User: The target is putative protease synthase and sporulation protein PAI 2, from Bacillales.

Target sequence: MIIVYIPKQYRMEHDEAVQMMKSYPFALLITVDEHRPLATHIPLEIREDEGKIYATGHIAYGNMQKKTLDNNSDVLLIFQGPHAYISPSWYEVEEVPTWDYLAVHAYGTARVITGDELKSALGTMLKHYESHRENGRLWDTFDPKLLESEMKGIVGFEIEITTIQAAAKMSQNRNNTDYKSIVAELEKSNEQEEVQVAQWMREQRKGLFK

Starting binder: DEIEALIFQLIKKGTKDEEIREAYEAAVENAGSPREKMRILREFRDVVSGEFDDPDKQDRFLDAAVAIVRRLRARLRQ

The two are predicted to dock like this:
């Protein structure tokens, strides 16, 4: 059964959704303890391998959510991109406000990772965030005893993603006149997320802006 | 009703799905006010706007919907 309905004009294509997860990696990890949802905000590393999609991350050892990550438990990952309030004052005739946004819901099954597998995942994360920095610190530059000690304080995991539901609601239902008005107003903003929504909208109707 | 006829023309242009067309035509026929017709039209727009492969066709459809909403709003002021 489809749990979430996404109108056709708002659905992201698969490759776009994967790229969105990589671009906005600070995600929500949601699991269920009996009937209680548990959630942790964490960065996730997205990897594609032989047509499958995996997310890796870690939480603090003291986080009780760790109990819901074993035994191939079902999990939900939520990736959120930029969003903006869209004022009805920007339309020719529309009177109802809305929000534009990007979101990916990724469903999968979790397993705990340890030992060399965990070291490899952490090394990949460091390379991602450190390799472009002038004085970046990669895995091999750390004291091994420090790394061993720090690894005792975390629980690593990998999620095999099996279902992706992704939405880009970016005023695709608006005519070109209103669309231009929305972009112009968002570009005046001092809020980076609103400018990012405008940038997305320009890219979607490239021929409209010249 | 002139405005109602424009809505029916928009519905025919917006979809080839007979079930959707008949549902929205019936809703418009049963609407008791310009405000109710605007709500129905906006819902129809959102249901079908993703069905256009041609951006120019999509824009013409959306422009027509705006024009009809403008007329319905003017009717509310009378």
């Amino acid at each position: 059964m489809i749990i979430v309905y996404i109108p056709k004009q708002y659905r992201m294509e698969h490759d776009e959704a994967v790229q969105m997860m990589k671009s906005y990696p600070f995600a929500l990890l949601i699991t269920v303890d009996e009937h209680r949802p548990l959630a942790t905000h964490i960065p996730l590393e997205i990897r594609e391998d032989e047509g499958k999609i995996y997310a890796t991350g870690h939480i603090a050892y003291g986080n009780m959510q760790k109990k819901t990550l074993d035994n191939n438990s079902d999990v939900l990952l939520i990736f959120q991109g930029p969003h903006a309030y869209i004022s009805p004052s920007w339309y020719e005739v529309e009177e109802v406000p809305t929000w534009d946004y990007l979101a990916v819901h990724a469903y999968g099954t979790a397993r705990v990772i340890t030992g060399d597998e965990l070291k490899s995942a952490l090394g990949t994360m460091l390379k991602h965030y450190e390799s472009h920095r002038e004085n970046g610190r990669l895995w091999d530059t750390f004291d091994p005893k420090l790394l061993e000690s720090e690894m005792k304080g975390i629980v690593g995991f990998e999620i095999e993603i099996t279902t992706i539901q992704a939405a880009a609601k970016m005023s695709q239902n608006r005519n070109n006149t209103d669309y231009k008005s929305i972009v112009a107003e968002l570009e005046k903003s001092n809020e980076q997320e609103e400018v990012q929504v405008a940038q997305w909208m320009r890219e979607q109707r490239k021929g409209l802006f010249k | 009703d002139e405005i109602e006829a424009l809505i029916f023309q928009l519905i025919k242009k917006g979809t080839k799905d007979e079930e959707i067309r008949e549902a929205y035509e019936a809703a418009v026929e049963n609407a008791g006010s310009p405000r109710e017709k605007m709500r129905i039209l906006r819902e129809f727009r959102d249901v079908v706007s993703g069905e256009f492969d041609d951006p120019d066709k999509q824009d013409r459809f959306l422009d027509a919907a705006v024009a009809i909403v403008r007329r319905l709003r003017a009717r509310l002021r009378q």

All structures and binding outcomes here are computed predictions, not measurements. What happens when the binder takes Val69 to Met and Arg70 to Lys?

Expert: This mutant ranks higher and becomes the parent. On helix 4, Val69 rests against target Val93, whereas Met69 only grazes target Val93 and Glu95. Lys70 preserves arginine's salt bridge to target Glu92 and contact with Val93, and also lies against Glu92. Binder Arg73 gains a hydrogen bond to that glutamate's backbone, while binder Val66 leaves target Val93. A closer fit around Glu92 may explain the gain.

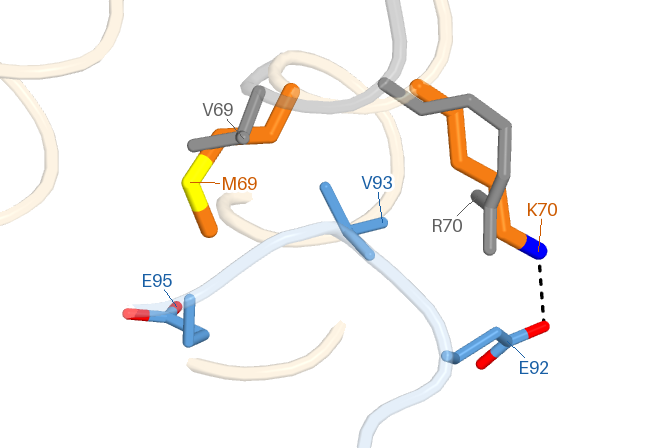
Val69 to Met and Arg70 to Lys beside target Glu92, Val93 and Glu95, with old side chains gray, new ones orange and target residues blue. The close-ups each come from a single predicted structure, whose polar contacts are dashed; a bond that most other predictions lack is treated as absent in the text.

User: What about Arg45 to Lys with Asp59 to Thr?

Expert: It ranks far lower, so the parent stays. In the parent, Arg45 on helix 3 forms a salt bridge with target Glu95, and Asp59 on helix 4 hydrogen-bonds to the backbone of target Asn176. The mutant cannot be placed reliably, so its contacts are unknown. Lysine's shorter reach or the missing carboxylate could be responsible.

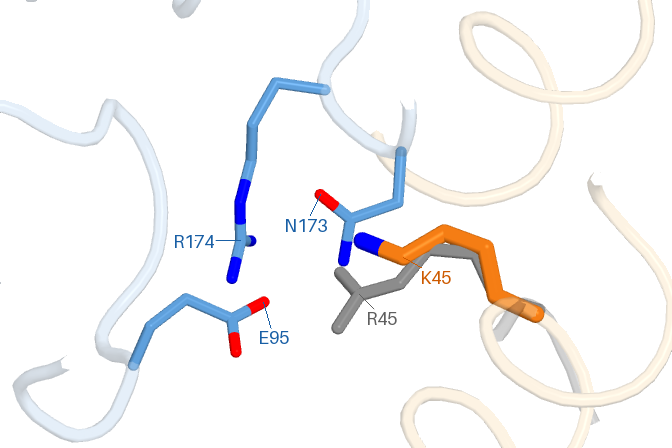
Arg45 to Lys near target Glu95, Asn173 and Arg174.

User: And Ser49 to Val with Glu51 to Asp?

Expert: This is expected to be a stronger binder, and both helix 3 swaps carry forward. Ser49 touches target Asn173, while Val49 also reaches target Gln9. Asp51 keeps glutamate's salt bridge to target Lys8 with a shorter side chain. Branched valine plausibly fills the space better, though neither swap is tested alone.

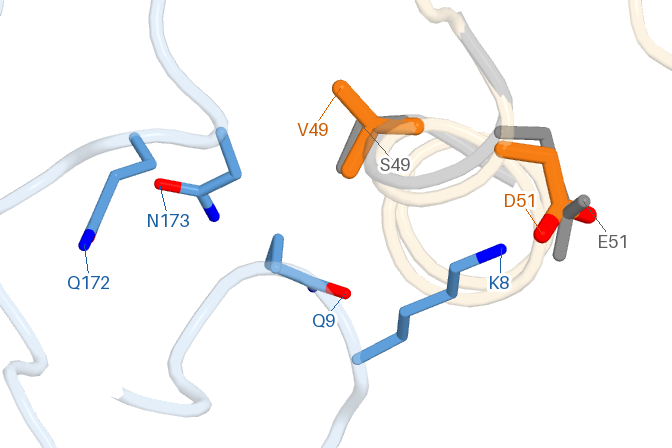
Ser49 to Val and Glu51 to Asp with target Lys8, Gln9, Gln172 and Asn173.

User: How does the binder's Gln9 to Glu fare with Arg73 to Gln?

Expert: It ranks about the same, and neither swap is kept. Binder position 9, on helix 1, has no lasting target contact either way. On helix 4, Gln73 trades arginine's hydrogen bond to the target's Glu92 backbone for one to the Glu94 backbone, and nestles against that residue. The exchange looks roughly even.

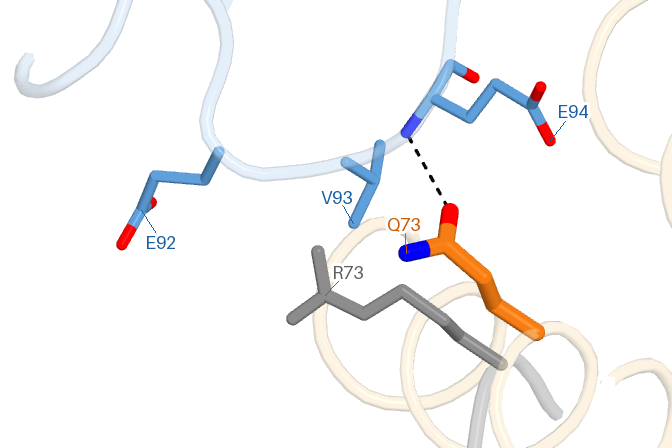
Arg73 to Gln beside target Glu92, Val93 and Glu94.

User: What if Arg73 to Gln comes with Leu76 to Ile?

Expert: The ranking is essentially unchanged, and the parent stays. Gln73 again moves the backbone hydrogen bond from target Glu92 to Glu94. Farther along helix 4, neither leucine nor isoleucine at 76 steadily engages the target.

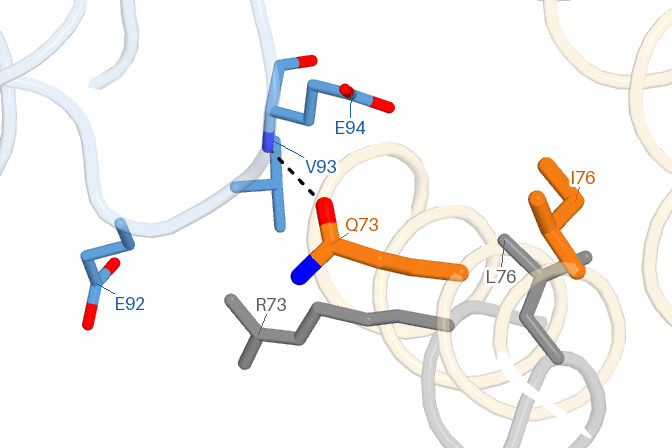
Arg73 to Gln and Leu76 to Ile with target Glu92, Val93 and Glu94.

User: What comes of Asp46 to Arg, Leu62 to Met and Arg73 to Tyr?

Expert: The mutant is expected to be a much weaker binder and is dropped. The parent's Asp46, on helix 3, hydrogen-bonds with target Gln9 and Asn173. Its Leu62, on helix 4, lies across target Asn173, Arg174 and Asn175, and its Arg73 bonds to the target's Glu92 backbone. No dependable arrangement emerges for the mutant. A long, positive side chain at 46 may disrupt the polar fit, but any of these swaps could contribute.

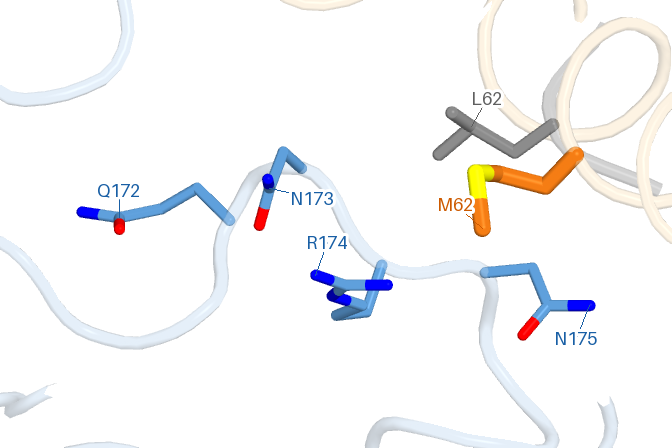
Leu62 to Met, overlaid on the parent's pose, beside target Gln172, Asn173, Arg174 and Asn175.

User: How about Arg45 to Glu with Met69 to Arg?

Expert: It ranks lower and is set aside. Glu45 loses arginine's salt bridge to target Glu95 and makes no consistent contact. Arg69 pairs with Glu95 instead, but gives up methionine's contact with target Val93 and sits near the like charge of target Arg174, as Arg45 does in the parent. Binder Arg73 also loses its backbone bond to target Glu92. Relocating the positive charge apparently fails to cover these losses.

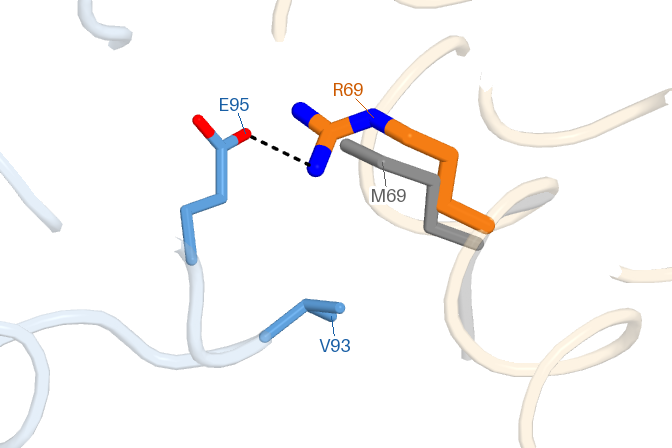
Met69 to Arg near target Val93 and Glu95.

User: And Asp59 to Pro with Met69 to Leu?

Expert: This ranks far below the parent, which stays. The parent's Asp59 bonds to the backbone of target Asn176 and its Met69 touches target Val93, but the mutant's placement is too uncertain to compare. Proline cannot make aspartate's side-chain hydrogen bond and can distort a helix, making it the likelier cause, although leucine is not cleared.

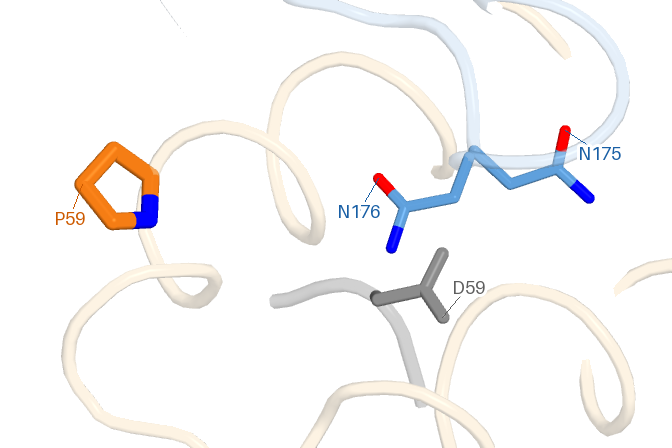
Asp59 to Pro, overlaid on the parent's pose, near target Asn175 and Asn176.

User: What do Glu19 to Ala, Asp63 to Asn and Arg73 to Gln do together?

Expert: They rank higher, and all three enter the parent. Position 19, on helix 2, has no stable target contact before or after. Asn63 on helix 4 keeps aspartate's hydrogen bond to target Asn175, and Gln73 shifts the backbone bond from target Glu92 to Glu94. Binder Arg35 gains a salt bridge to Glu94 as well. Since earlier Gln73 mutants rank level with their parent, the benefit may come from shedding negative charge opposite an acidic target loop.

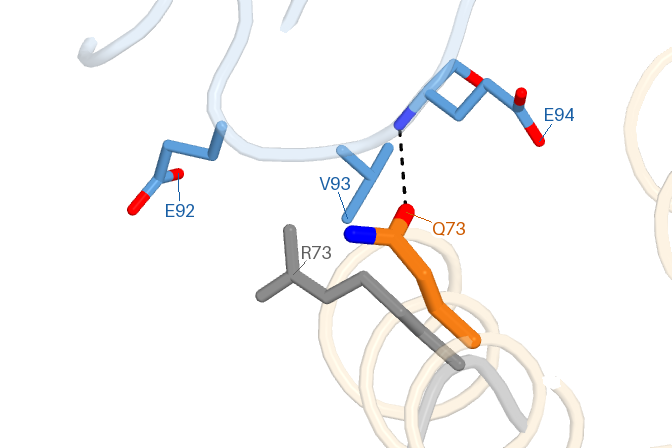
Arg73 to Gln alongside target Glu92, Val93 and Glu94.

User: What is the result of Leu62 to Met with Val66 to Leu?

Expert: A much weaker binder is predicted, so neither helix 4 swap is kept. Met62 touches the same target stretch as leucine, Asn173 to Asn175. Leu66 adds target Val93 to valine's contact with Glu92, while binder Gln73 loses its bond to the target's Glu94 backbone. Longer side chains may nudge the helix out of position, but the contacts do not fully explain so large a drop.

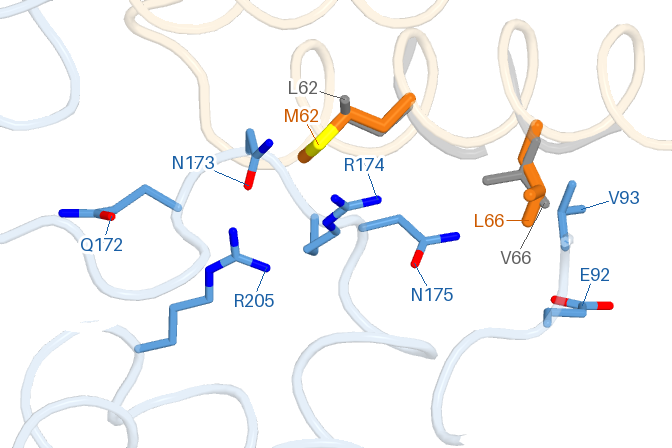
Leu62 to Met and Val66 to Leu among target residues including Glu92, Val93, Asn173, Arg174 and Asn175.

User: How does Arg45 to Lys do with Gly50 to His?

Expert: It ranks far lower, leaving the parent in place. Lys45 exchanges the salt bridge to target Glu95 for a hydrogen bond to the target's Asn173 backbone, still near positive Arg174. Also on helix 3, His50 presses against target Lys8 and Gln9, which glycine only brushes. Binder Asp46 and Val66 gain contact with target Asn173 and Val93 respectively, but binder Leu62 loses target Arg174. Both Lys45 mutants fare badly, suggesting that arginine's reach matters, though histidine could also crowd the interface.

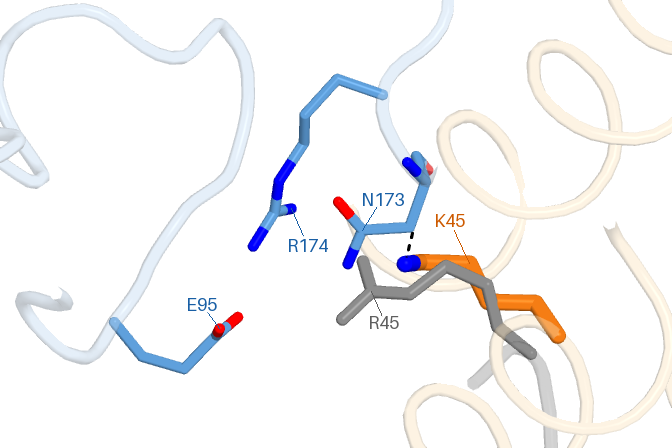
Arg45 to Lys with target Glu95, Asn173 and Arg174.

User: What about Glu4 to Arg, Lys12 to Glu and Asn63 to Asp?

Expert: This mutant ranks far lower and is discarded. Positions 4 and 12, on helix 1, make no persistent target contact in either form, and Asp63 hydrogen-bonds to target Asn175 just as asparagine does. Binder Arg35 loses its salt bridge to target Glu94. Redistributed charge may matter, but earlier parents carry Asp63, and the size of the fall remains unexplained.

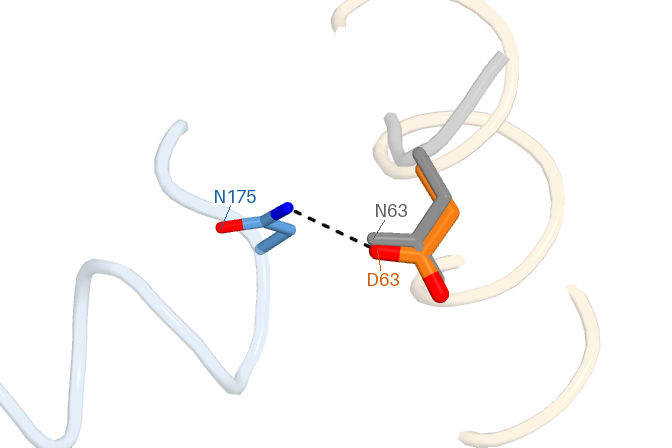
Asn63 to Asp beside target Asn175.

User: And Asp46 to Glu with Lys70 to Phe?

Expert: It is expected to be a weaker binder, so the parent stays. Glu46 retains aspartate's bonds with target Gln9 and Asn173 and adds hydrogen bonding to Gln9 and Tyr10. Phe70 still touches target Val93 but loses lysine's contact and salt bridge with Glu92. That loss probably outweighs any benefit at 46.

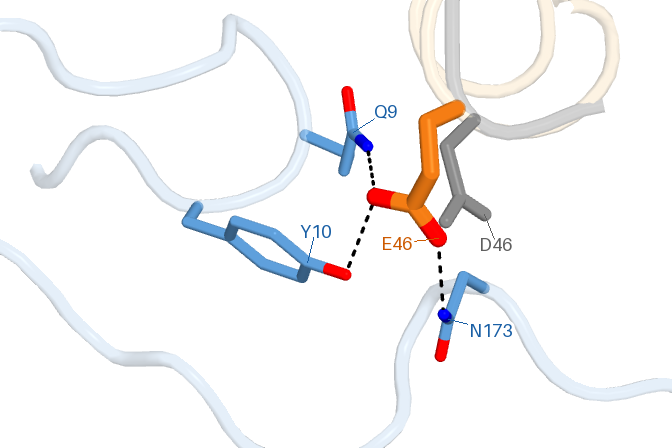
Asp46 to Glu with target Gln9, Tyr10 and Asn173.

User: What happens with Asp46 to Tyr, Val49 to Gln and Val66 to His?

Expert: The mutant ranks far lower, and none of its swaps is kept. The parent's Asp46 and Val49 both meet target Gln9 and Asn173, while its Val66 sits against target Glu92. The prediction offers no trustworthy placement for the mutant. Every replacement is larger, so crowding is a reasonable guess.

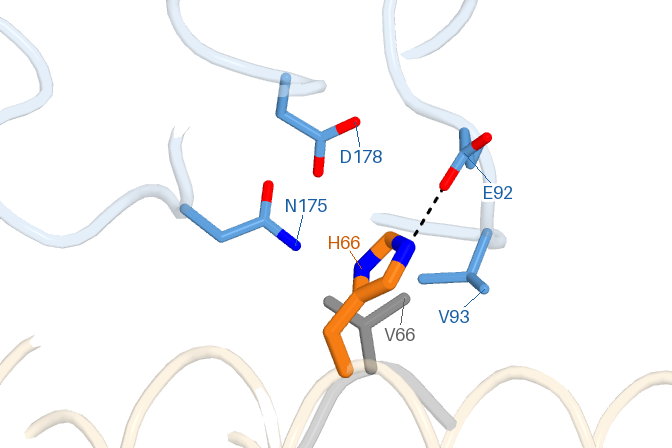
Val66 to His near target Glu92, Val93, Asn175 and Asp178.

User: How about Asp51 to Ala with Lys70 to Gln?

Expert: It ranks lower, and the parent stands. Ala51 gives up the salt bridge to target Lys8. Gln70 stays against target Val93 but no longer pairs with Glu92, and binder Arg35 loses its bridge to target Glu94. Poorer charge complementarity is the likely cost.

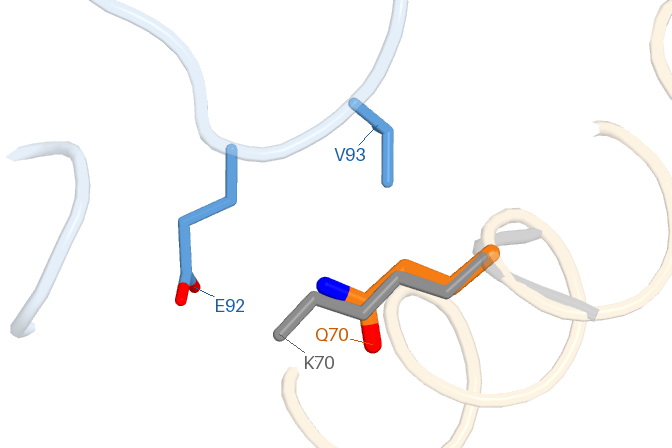
Lys70 to Gln beside target Glu92 and Val93.

User: Which design comes out best, and what does this target want from a binder?

Expert: The best carries Glu19 to Ala, Ser49 to Val, Glu51 to Asp, Asp63 to Asn, Val69 to Met, Arg70 to Lys and Arg73 to Gln. It ranks far higher than the start, with a confidently predicted interface.

Final binder: DEIEALIFQLIKKGTKDEAIREAYEAAVENAGSPREKMRILREFRDVVVGDFDDPDKQDRFLNAAVAIMKRLQARLRQ

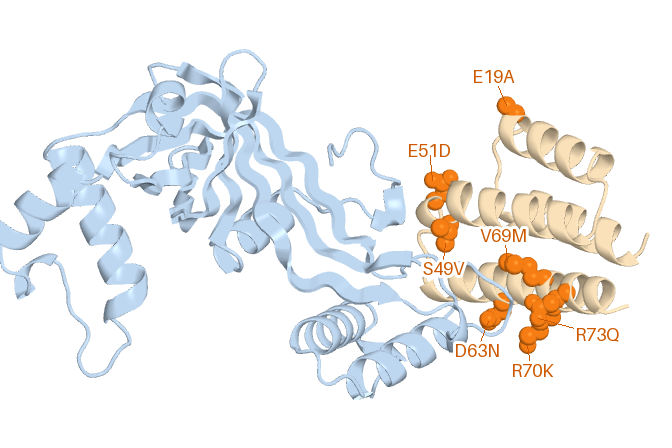
The whole final complex, with the target pale blue, the binder pale orange and side chains that differ from the start as orange spheres.

The predictions favor an interface on helices 3 and 4 with positive side chains facing the target's acidic loop: binder Arg35 at target Glu94, binder Arg42 and Arg45 at target Glu95, and binder Lys70 at target Glu92. The binder's nonpolar Val66 and Met69 rest on that loop, and its Gln73 hydrogen-bonds to the loop's backbone.

Elsewhere they favor compact side chains. Binder Asp46 and Val49 meet target Gln9 and Asn173, and an acid at binder position 51 pairs with target Lys8. Binder Leu62 covers target Asn173 to Asn175, while binder Asp59 and Asn63 hydrogen-bond to target Asn176 and Asn175 respectively.

They disfavor replacing the binder's Arg45, Asp59 or Leu62, removing the positive charge at 70, and enlarging 46 or 66. These warnings are inferred from combined swaps, and several of those mutants show that added contacts need not bring a higher rank.